# A minibinder against a DUF5071 domain-containing protein from Eubacteriales

Target sequence: MYSINSIMDMLKWDKSRKIQRKGLRLAGKVRSVNVFLQPMDSEHNKNVWENCAKVLYEKPDETLSPYLIPLLEWLQDLTWPGAIIILERLGKYGDIEKLGFALNECVMRAYVTKDKMWLMHMSELLSYDRIIKNLQLSTIKMLKSFRVDCAE

Starting binder sequence: DRRYEIAYRIARFFGLSKEEARAKVDAFKEEIDNADFDEEDEDGESRRRRYQLRKFFDIKDAAERENQ

Modelled complex:
């Protein structure tokens, strides 16, 4: 029986492909979500975030629903390991009312704290038609003001 | 690829012109395309992904410094 700590050791991105694949399989059976949410201790930090995001990507919506705000916090910097995986997972999240509520909370917090980069990164969610069509207009307008048109 | 679009937006966020941001993204693409990772090596995909993430971070850091 593998401890959570030993499973997390396998998720370090400098481990061999074989070890990381075993770690991902074992982590998929772990019920807790919290252990995979951007861990920040001496042994498990950004070095496991990519694989932690892969584990969370495979969790069903109902498992992730209590953690939508922490998942949106991972978008504070889309250059962070795992951040784009989490962005894509949120893009497929089915309950737009729950996602929209969490997103509005995060947008308001980012606005009050003047975190323009987080706002710009959360605006990537507007690339998903299902989300942009179902969000509150005020939230859409706020995010659009921080979204830069792509050069292409 | 979504990473390149995001890199462009990051560069623009830090004040680079459209031409400067495109140049940064094109250099990013070229560095990734020119990196030699053996597809048959079981660990090659992992090393390629780490390289991509590091370069992605580097474009943000460079854009930030150029306009600070």
């Amino acid at each position: 029986m593998y401890s959570i700590n030993s499973i997390m050791d396998m998720l370090k991105w400098d481990k061999s492909r074989k070890i990381q694949r075993k770690g991902l399989r074992l982590a998929g059976k772990v019920r807790s979500v919290n252990v995979f949410l951007q861990p920040m201790d001496s042994e498990h930090n950004k070095n496991v975030w990519e694989n932690c995001a892969k584990v969370l990507y495979e969790k069903p919506d109902e498992t992730l629903s209590p953690y939508l705000i922490p998942l949106l916090e991972w978008l504070q910097d889309l250059t962070w390991p795992g951040a784009i995986i989490i962005l894509e997972r949120l893009g497929k999240y089915g309950d737009i009312e729950k996602l929209g509520f969490a997103l509005n909370e995060c947008v308001m917090r980012a606005y009050v704290t003047k975190d323009k980069m987080w706002l710009m990164h959360m605006s990537e969610l507007l690339s998903y038609d299902r989300i942009i069509k179902n969000l509150q207009l005020s939230t859409i307008k706020m995010l659009k003001s921080f979204r830069v048109d792509c050069a292409e | 690829d979504r990473r390149y679009e995001i890199a462009y937006r990051i560069a623009r966020f830090f004040g680079l012109s459209k031409e400067e941001a495109r140049a940064k993204v094109d250099a990013f693409k070229e560095e990734i395309d020119n990196a030699d990772f053996d597809e048959e090596d079981e660990d090659g995909e992992s090393r390629r992904r780490r390289y991509q993430l590091r370069k992605f971070f580097d474009i943000k850091d460079a854009a930030e410094r150029e306009n600070q």

All structures and effects described here were predicted computationally, not measured, and real binding may differ.

## Along binder helices 1 and 3

The first variant, K60S, was predicted to bind far worse than the starting design. In binder helix 3, Lys60 had formed a salt bridge with target Asp77 and lain against Thr79 and Met117. Serine reached only Thr79, suggesting that this site needed lysine's length, its charge or both.

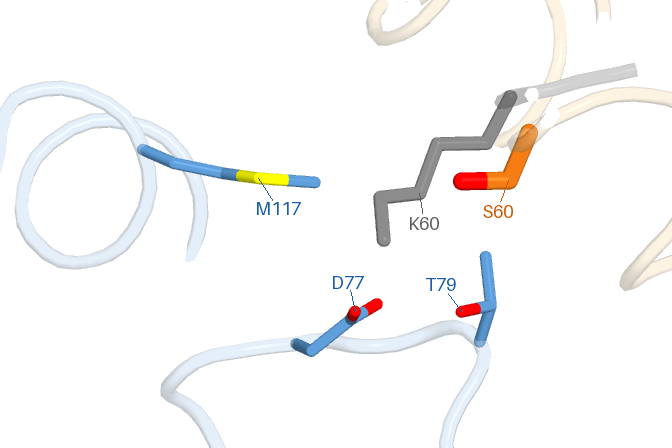
K60S beside target Asp77, Thr79 and Met117, with the old side chain gray, the new one orange and target residues blue. Each close-up shows one of several predicted models, with close polar atoms joined by dashes; a bond that most other predictions lack is treated as absent in the text.

R9F+R12W, in helix 1, brought a large predicted loss. Binder Arg9 had paired with target Glu124 and hydrogen-bonded to the backbone of Val148, which binder Arg12 also touched. The variant could not be placed reliably. Phenylalanine cannot form a salt bridge, although the bulky tryptophan may also have contributed.

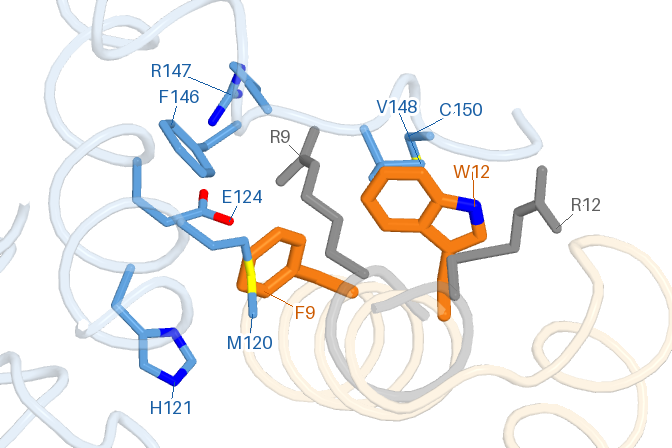
R9F+R12W laid onto the parent's pose, near target Glu124, Arg147, Val148 and Cys150.

E5Q+R49Q+R50V+L53I came out behind in the prediction. Binder Gln5 still met target Cys150, and position 49 remained peripheral. Valine at 50 stayed against target Trp13 but lacked arginine's hydrogen bond to its backbone, while isoleucine at 53 gave up leucine's contact with target Pro81. Either change could have loosened helix 3.

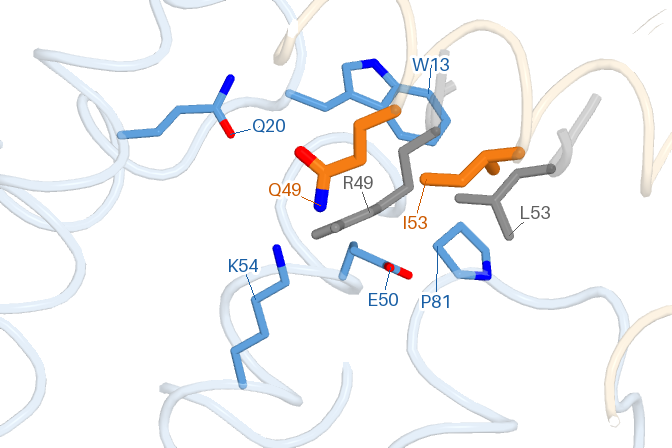
L53I and R49Q among target Trp13, Gln20, Glu50, Lys54 and Pro81.

E42Q+F56H was predicted to be very damaging, and its binding mode was uncertain. Binder Glu42, in a loop, had only grazed target Arg17, whereas Phe56 had rested on target Leu78, Thr79 and Ile84. Placing polar histidine on that largely hydrophobic patch seemed the likelier cause.

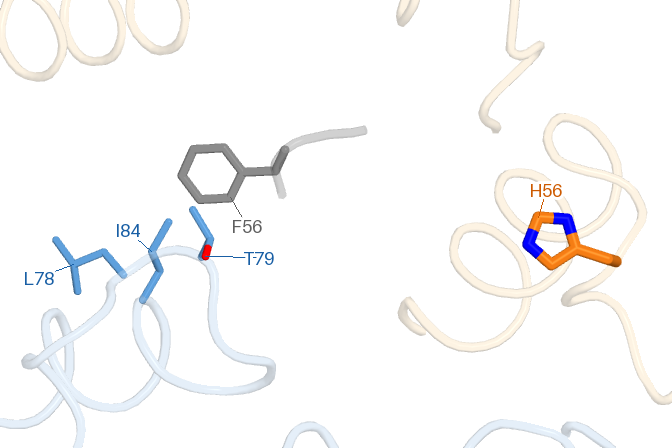
F56H laid onto the parent's pose, beside target Leu78, Thr79 and Ile84.

R50W alone gave a large predicted loss, leaving no dependable model of the complex. Binder Arg50 had both leaned on target Trp13 and hydrogen-bonded to its backbone. A broad, rigid indole was probably a poor replacement for that flexible, polar side chain.

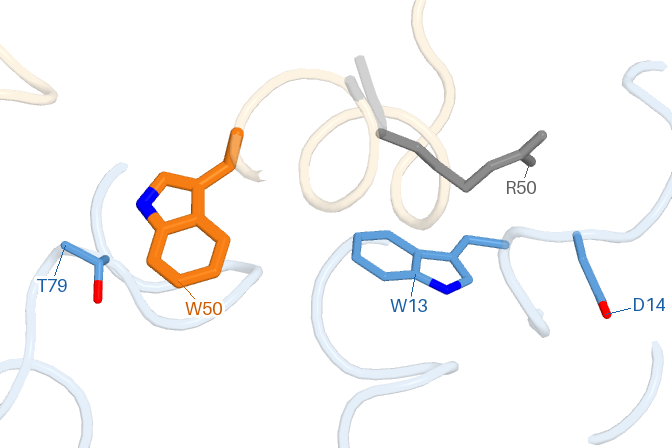
R50W laid onto the parent's pose, near target Trp13, Asp14 and Thr79.

## Binder positions 9 and 53

R9K+L53Y was predicted to bind better and became the parent sequence. Binder Lys9 kept the salt bridge to target Glu124 and the contacts with Val148 and Cys150. It gave up arginine's backbone hydrogen bond but no longer sat close to the like-charged target Arg147. Binder Tyr53 retained leucine's contacts with target Trp13 and Pro81 and added a hydrogen bond to Glu50. Reduced repulsion and the new hydroxyl were both plausible contributors.

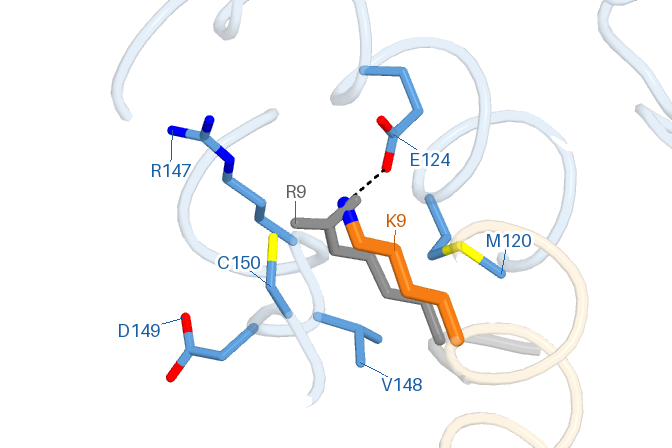
R9K near target Glu124, Arg147, Val148 and Cys150.

Y8I+K9F+Y53V+F56Y fell far behind that parent in the prediction, with no trustworthy placement. Phenylalanine again removed the charge facing target Glu124, and valine could not hydrogen-bond to target Glu50. The variant also altered binder Tyr8, which had covered target Cys150 and Ala151, and added a hydroxyl near target Leu78 and Ile84, so no single cause could be assigned.

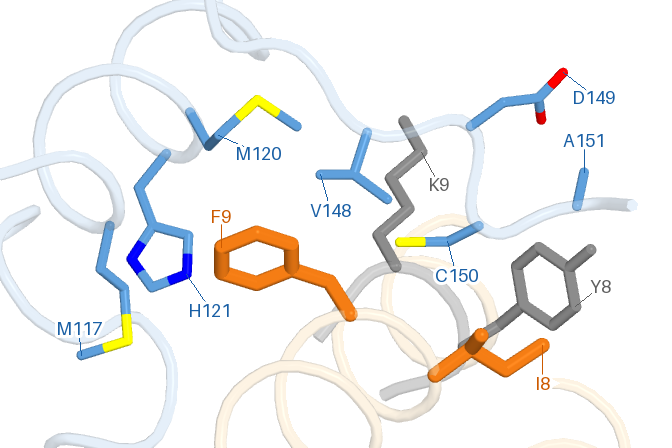
K9F and Y8I with target Met120, His121, Val148, Cys150 and Ala151.

## The loop around target Ser16 and the patches at Trp13 and Met117

R3I+E42D+D43N+F57A produced a predicted gain, and all four substitutions were carried forward. With aspartate at 42, the binder's backbone hydrogen-bonded to that of target Arg17, where glutamate had made only glancing contacts. Binder Asn43 lay against target Ser16, as aspartate had. Binder Ile3 touched target Ile84 more lightly than arginine had, and position 57 remained marginal to target Thr79. A better-seated loop may have helped, but no substitution was tested alone.

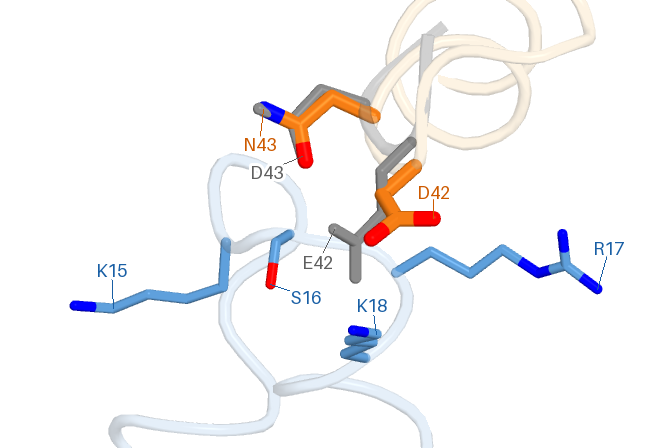
E42D+D43N beside target Lys15, Ser16, Arg17 and Lys18.

F14L was predicted to be tolerated, with no clear advantage, so the parent sequence stood. Leucine met target Met117 just as binder Phe14 had, suggesting that a nonpolar side chain sufficed without an aromatic ring.

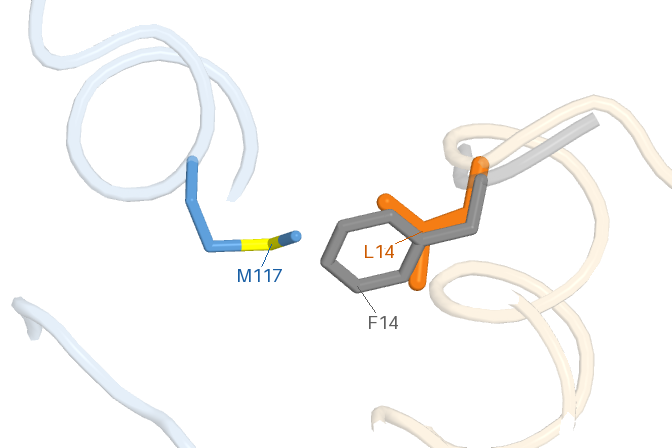
F14L beside target Met117.

I10V+R50K was predicted to bind worse. Binder Ile10 had sat against target His121, which the shorter valine only brushed. Lysine at 50 kept the contact with target Trp13 but lost the one arginine made with Asp14 in this parent. These chemically conservative substitutions thus thinned the interface in separate places.

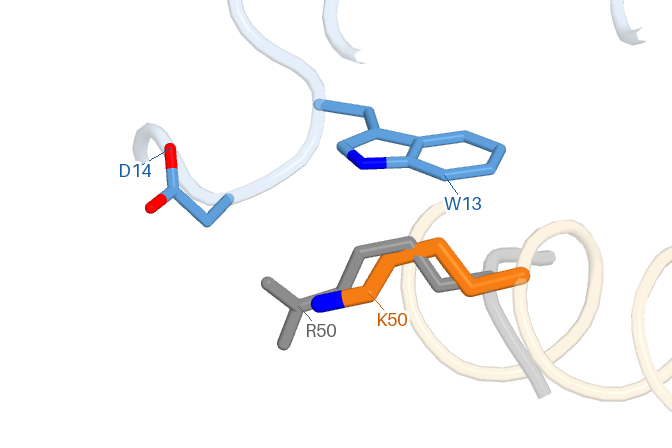
R50K next to target Trp13 and Asp14.

N43F came out ahead in the prediction and gave the next parent sequence. At the start of binder helix 3, asparagine had contacted target Ser16, whereas phenylalanine spanned both Lys15 and Ser16. Binder Ser46 also gained a hydrogen bond to the backbone of target Trp13. The ring probably helped by covering more of the loop, since even lysine offers a nonpolar stem to lie against.

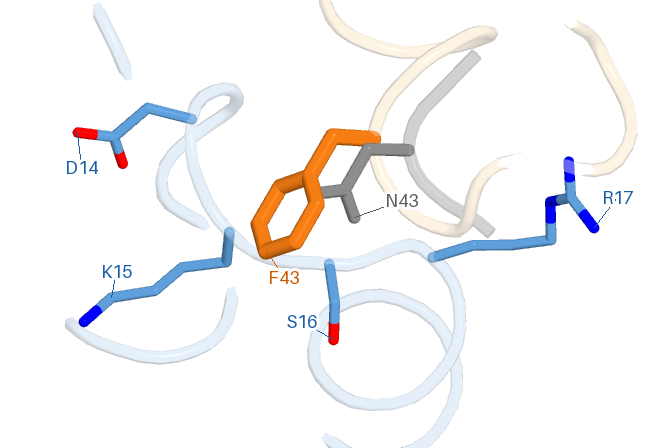
N43F with target Asp14, Lys15, Ser16 and Arg17.

F43Y left predicted binding about the same and was not retained. Tyrosine covered the same target residues, Lys15 and Ser16, and its hydroxyl found no evident partner.

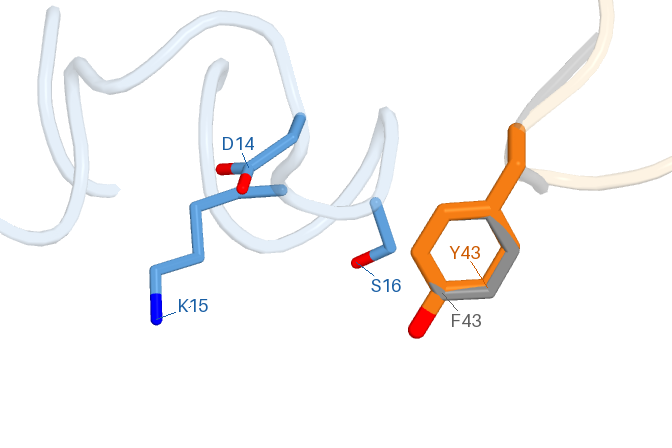
F43Y with target Asp14, Lys15 and Ser16.

## The faces and flanks of both helices

E5F+F13V+F43W+F56T led to a large predicted loss and an unresolved binding mode. Binder Phe13 had spread across target Lys116, Met117 and Met120, and Phe56 across Leu78, Thr79 and Ile84. Shrinking both probably cost much hydrophobic contact. Any effect of enlarging the ring at 43, or of removing binder Glu5's like charge near target Glu124, could not be separated out.

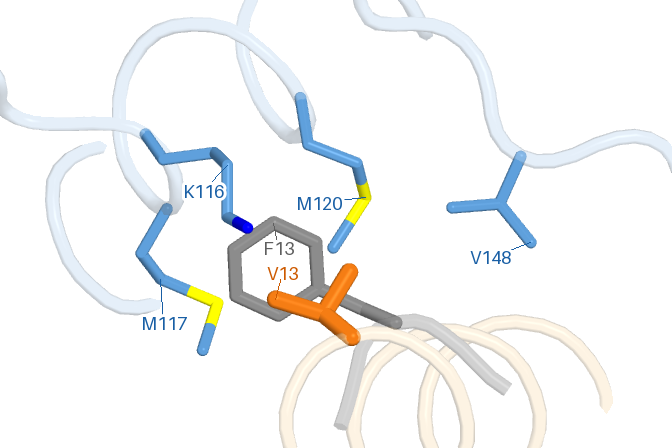
F13V near target Lys116, Met117, Met120 and Val148.

E5P+E45D+A57M+K60V was predicted to bind much worse. Binder Met57 and Val60 both contacted target Thr79, but the salt bridge from position 60 to target Asp77 vanished, as it had with serine. Shortening binder Glu45 to aspartate also broke its salt bridge to target Arg17. Proline, which lacks a backbone NH, may additionally have disturbed helix 1.

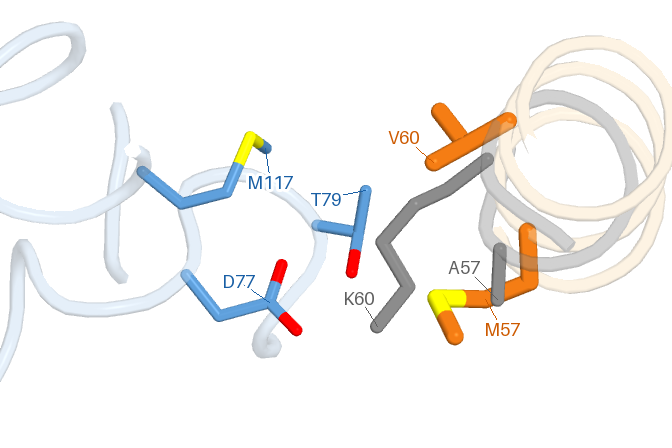
K60V and A57M near target Asp77, Thr79 and Met117.

I59V was predicted to be severely damaging, and the model could no longer settle on a complex. Binder Ile59, in helix 3, had made no consistent contact with the target, so the contacts did not explain this result. It may have supported the binder's own fold.

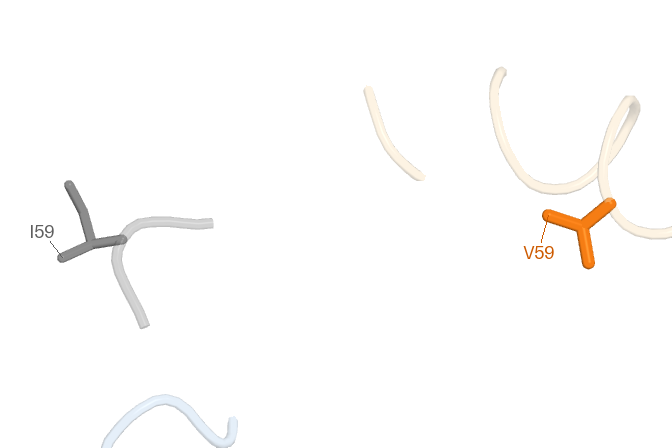
I59V laid onto the parent's pose, with no target residue close enough to be drawn.

Y8T+F13E came out far behind in the prediction, and the binder adopted a different pose. Binder Tyr8's contacts with target Cys150 and Ala151 disappeared, and Glu13 lay by target Met142, away from the Lys116, Met117 and Met120 patch that phenylalanine had covered. A carboxylate would be expected to suit that methionine-rich surface poorly.

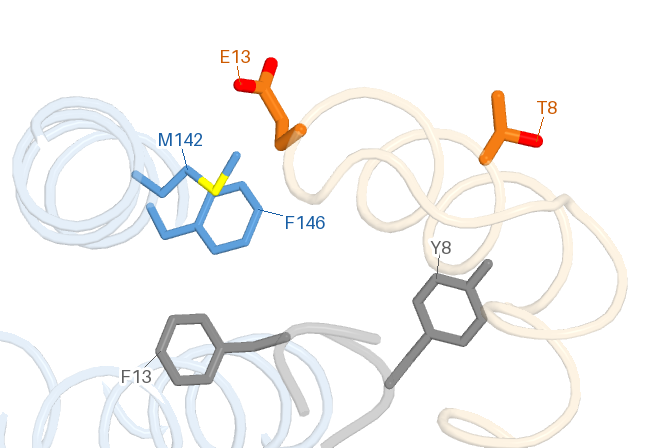
F13E and Y8T near target Met142 and Phe146, with the old binder laid onto the new pose.

A large predicted loss also followed Y8R+I10M+E39L+F43M, again with a changed pose. Binder Met10 met target Met108, whereas isoleucine had met His121, and positions 8, 39 and 43 had no lasting target contact. Losing the rings at 8 and 43 may have released both ends of the interface, as Glu39 had only skimmed target Arg17.

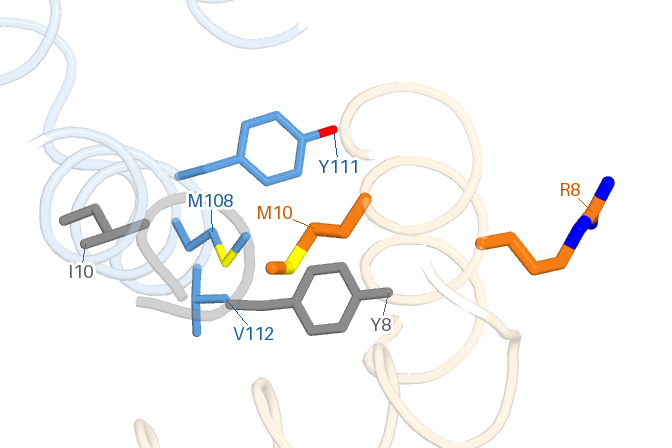
I10M and Y8R near target Met108, Tyr111 and Val112, with the old binder laid onto the new pose.

R54E made essentially no predicted difference and was not kept. Neither side chain at this helix 3 position engaged the target consistently, which probably explained why reversing the charge was tolerated.

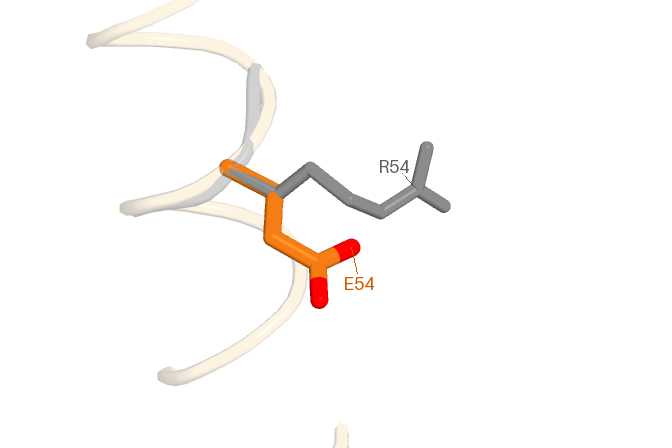
R54E, with no target residue close enough to be drawn.

## The whole interface

The best design was the N43F variant, which differed from the start by R3I+R9K+E42D+D43F+L53Y+F57A. It was predicted to bind far better than the starting design, with a confidently modelled interface.

Final binder sequence: DRIYEIAYKIARFFGLSKEEARAKVDAFKEEIDNADFDEEDDFGESRRRRYQYRKFADIKDAAERENQ

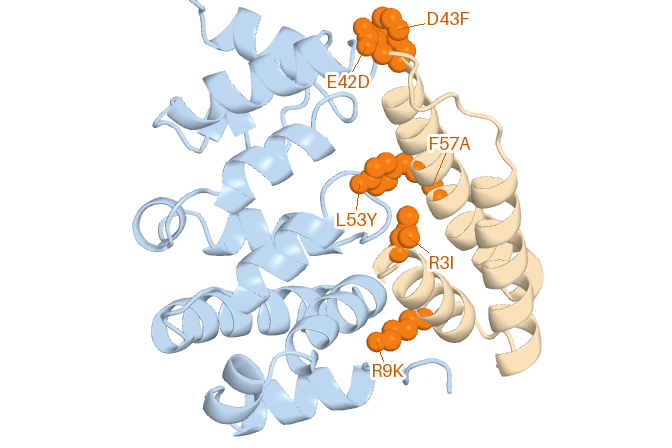
The final complex, with the target pale blue, the binder pale orange and the side chains that differ from the start as orange spheres.

The predictions favored large hydrophobic side chains at binder positions 13 and 56, over target Met117/Met120 and Leu78/Ile84 respectively. They also favored Tyr8 against target Cys150 and Ile10 against His121, although the evidence for all four positions came from combined substitutions. Position 43 did best with phenylalanine or tyrosine over target Lys15 and Ser16, and position 14 accepted phenylalanine or leucine.

Around these contacts, the preferred binder carried well-placed charged and polar groups: Lys60 for target Asp77, Lys9 and Arg2 for Glu124, Glu45 for Arg17, Tyr53 for Glu50, and Arg50 alongside Trp13. The predictions argued against short, uncharged residues at 60, phenylalanine at 9, tryptophan at 50, and small or polar replacements at 13 and 56. They also favored keeping Ile59, even though it made no regular contact with the target.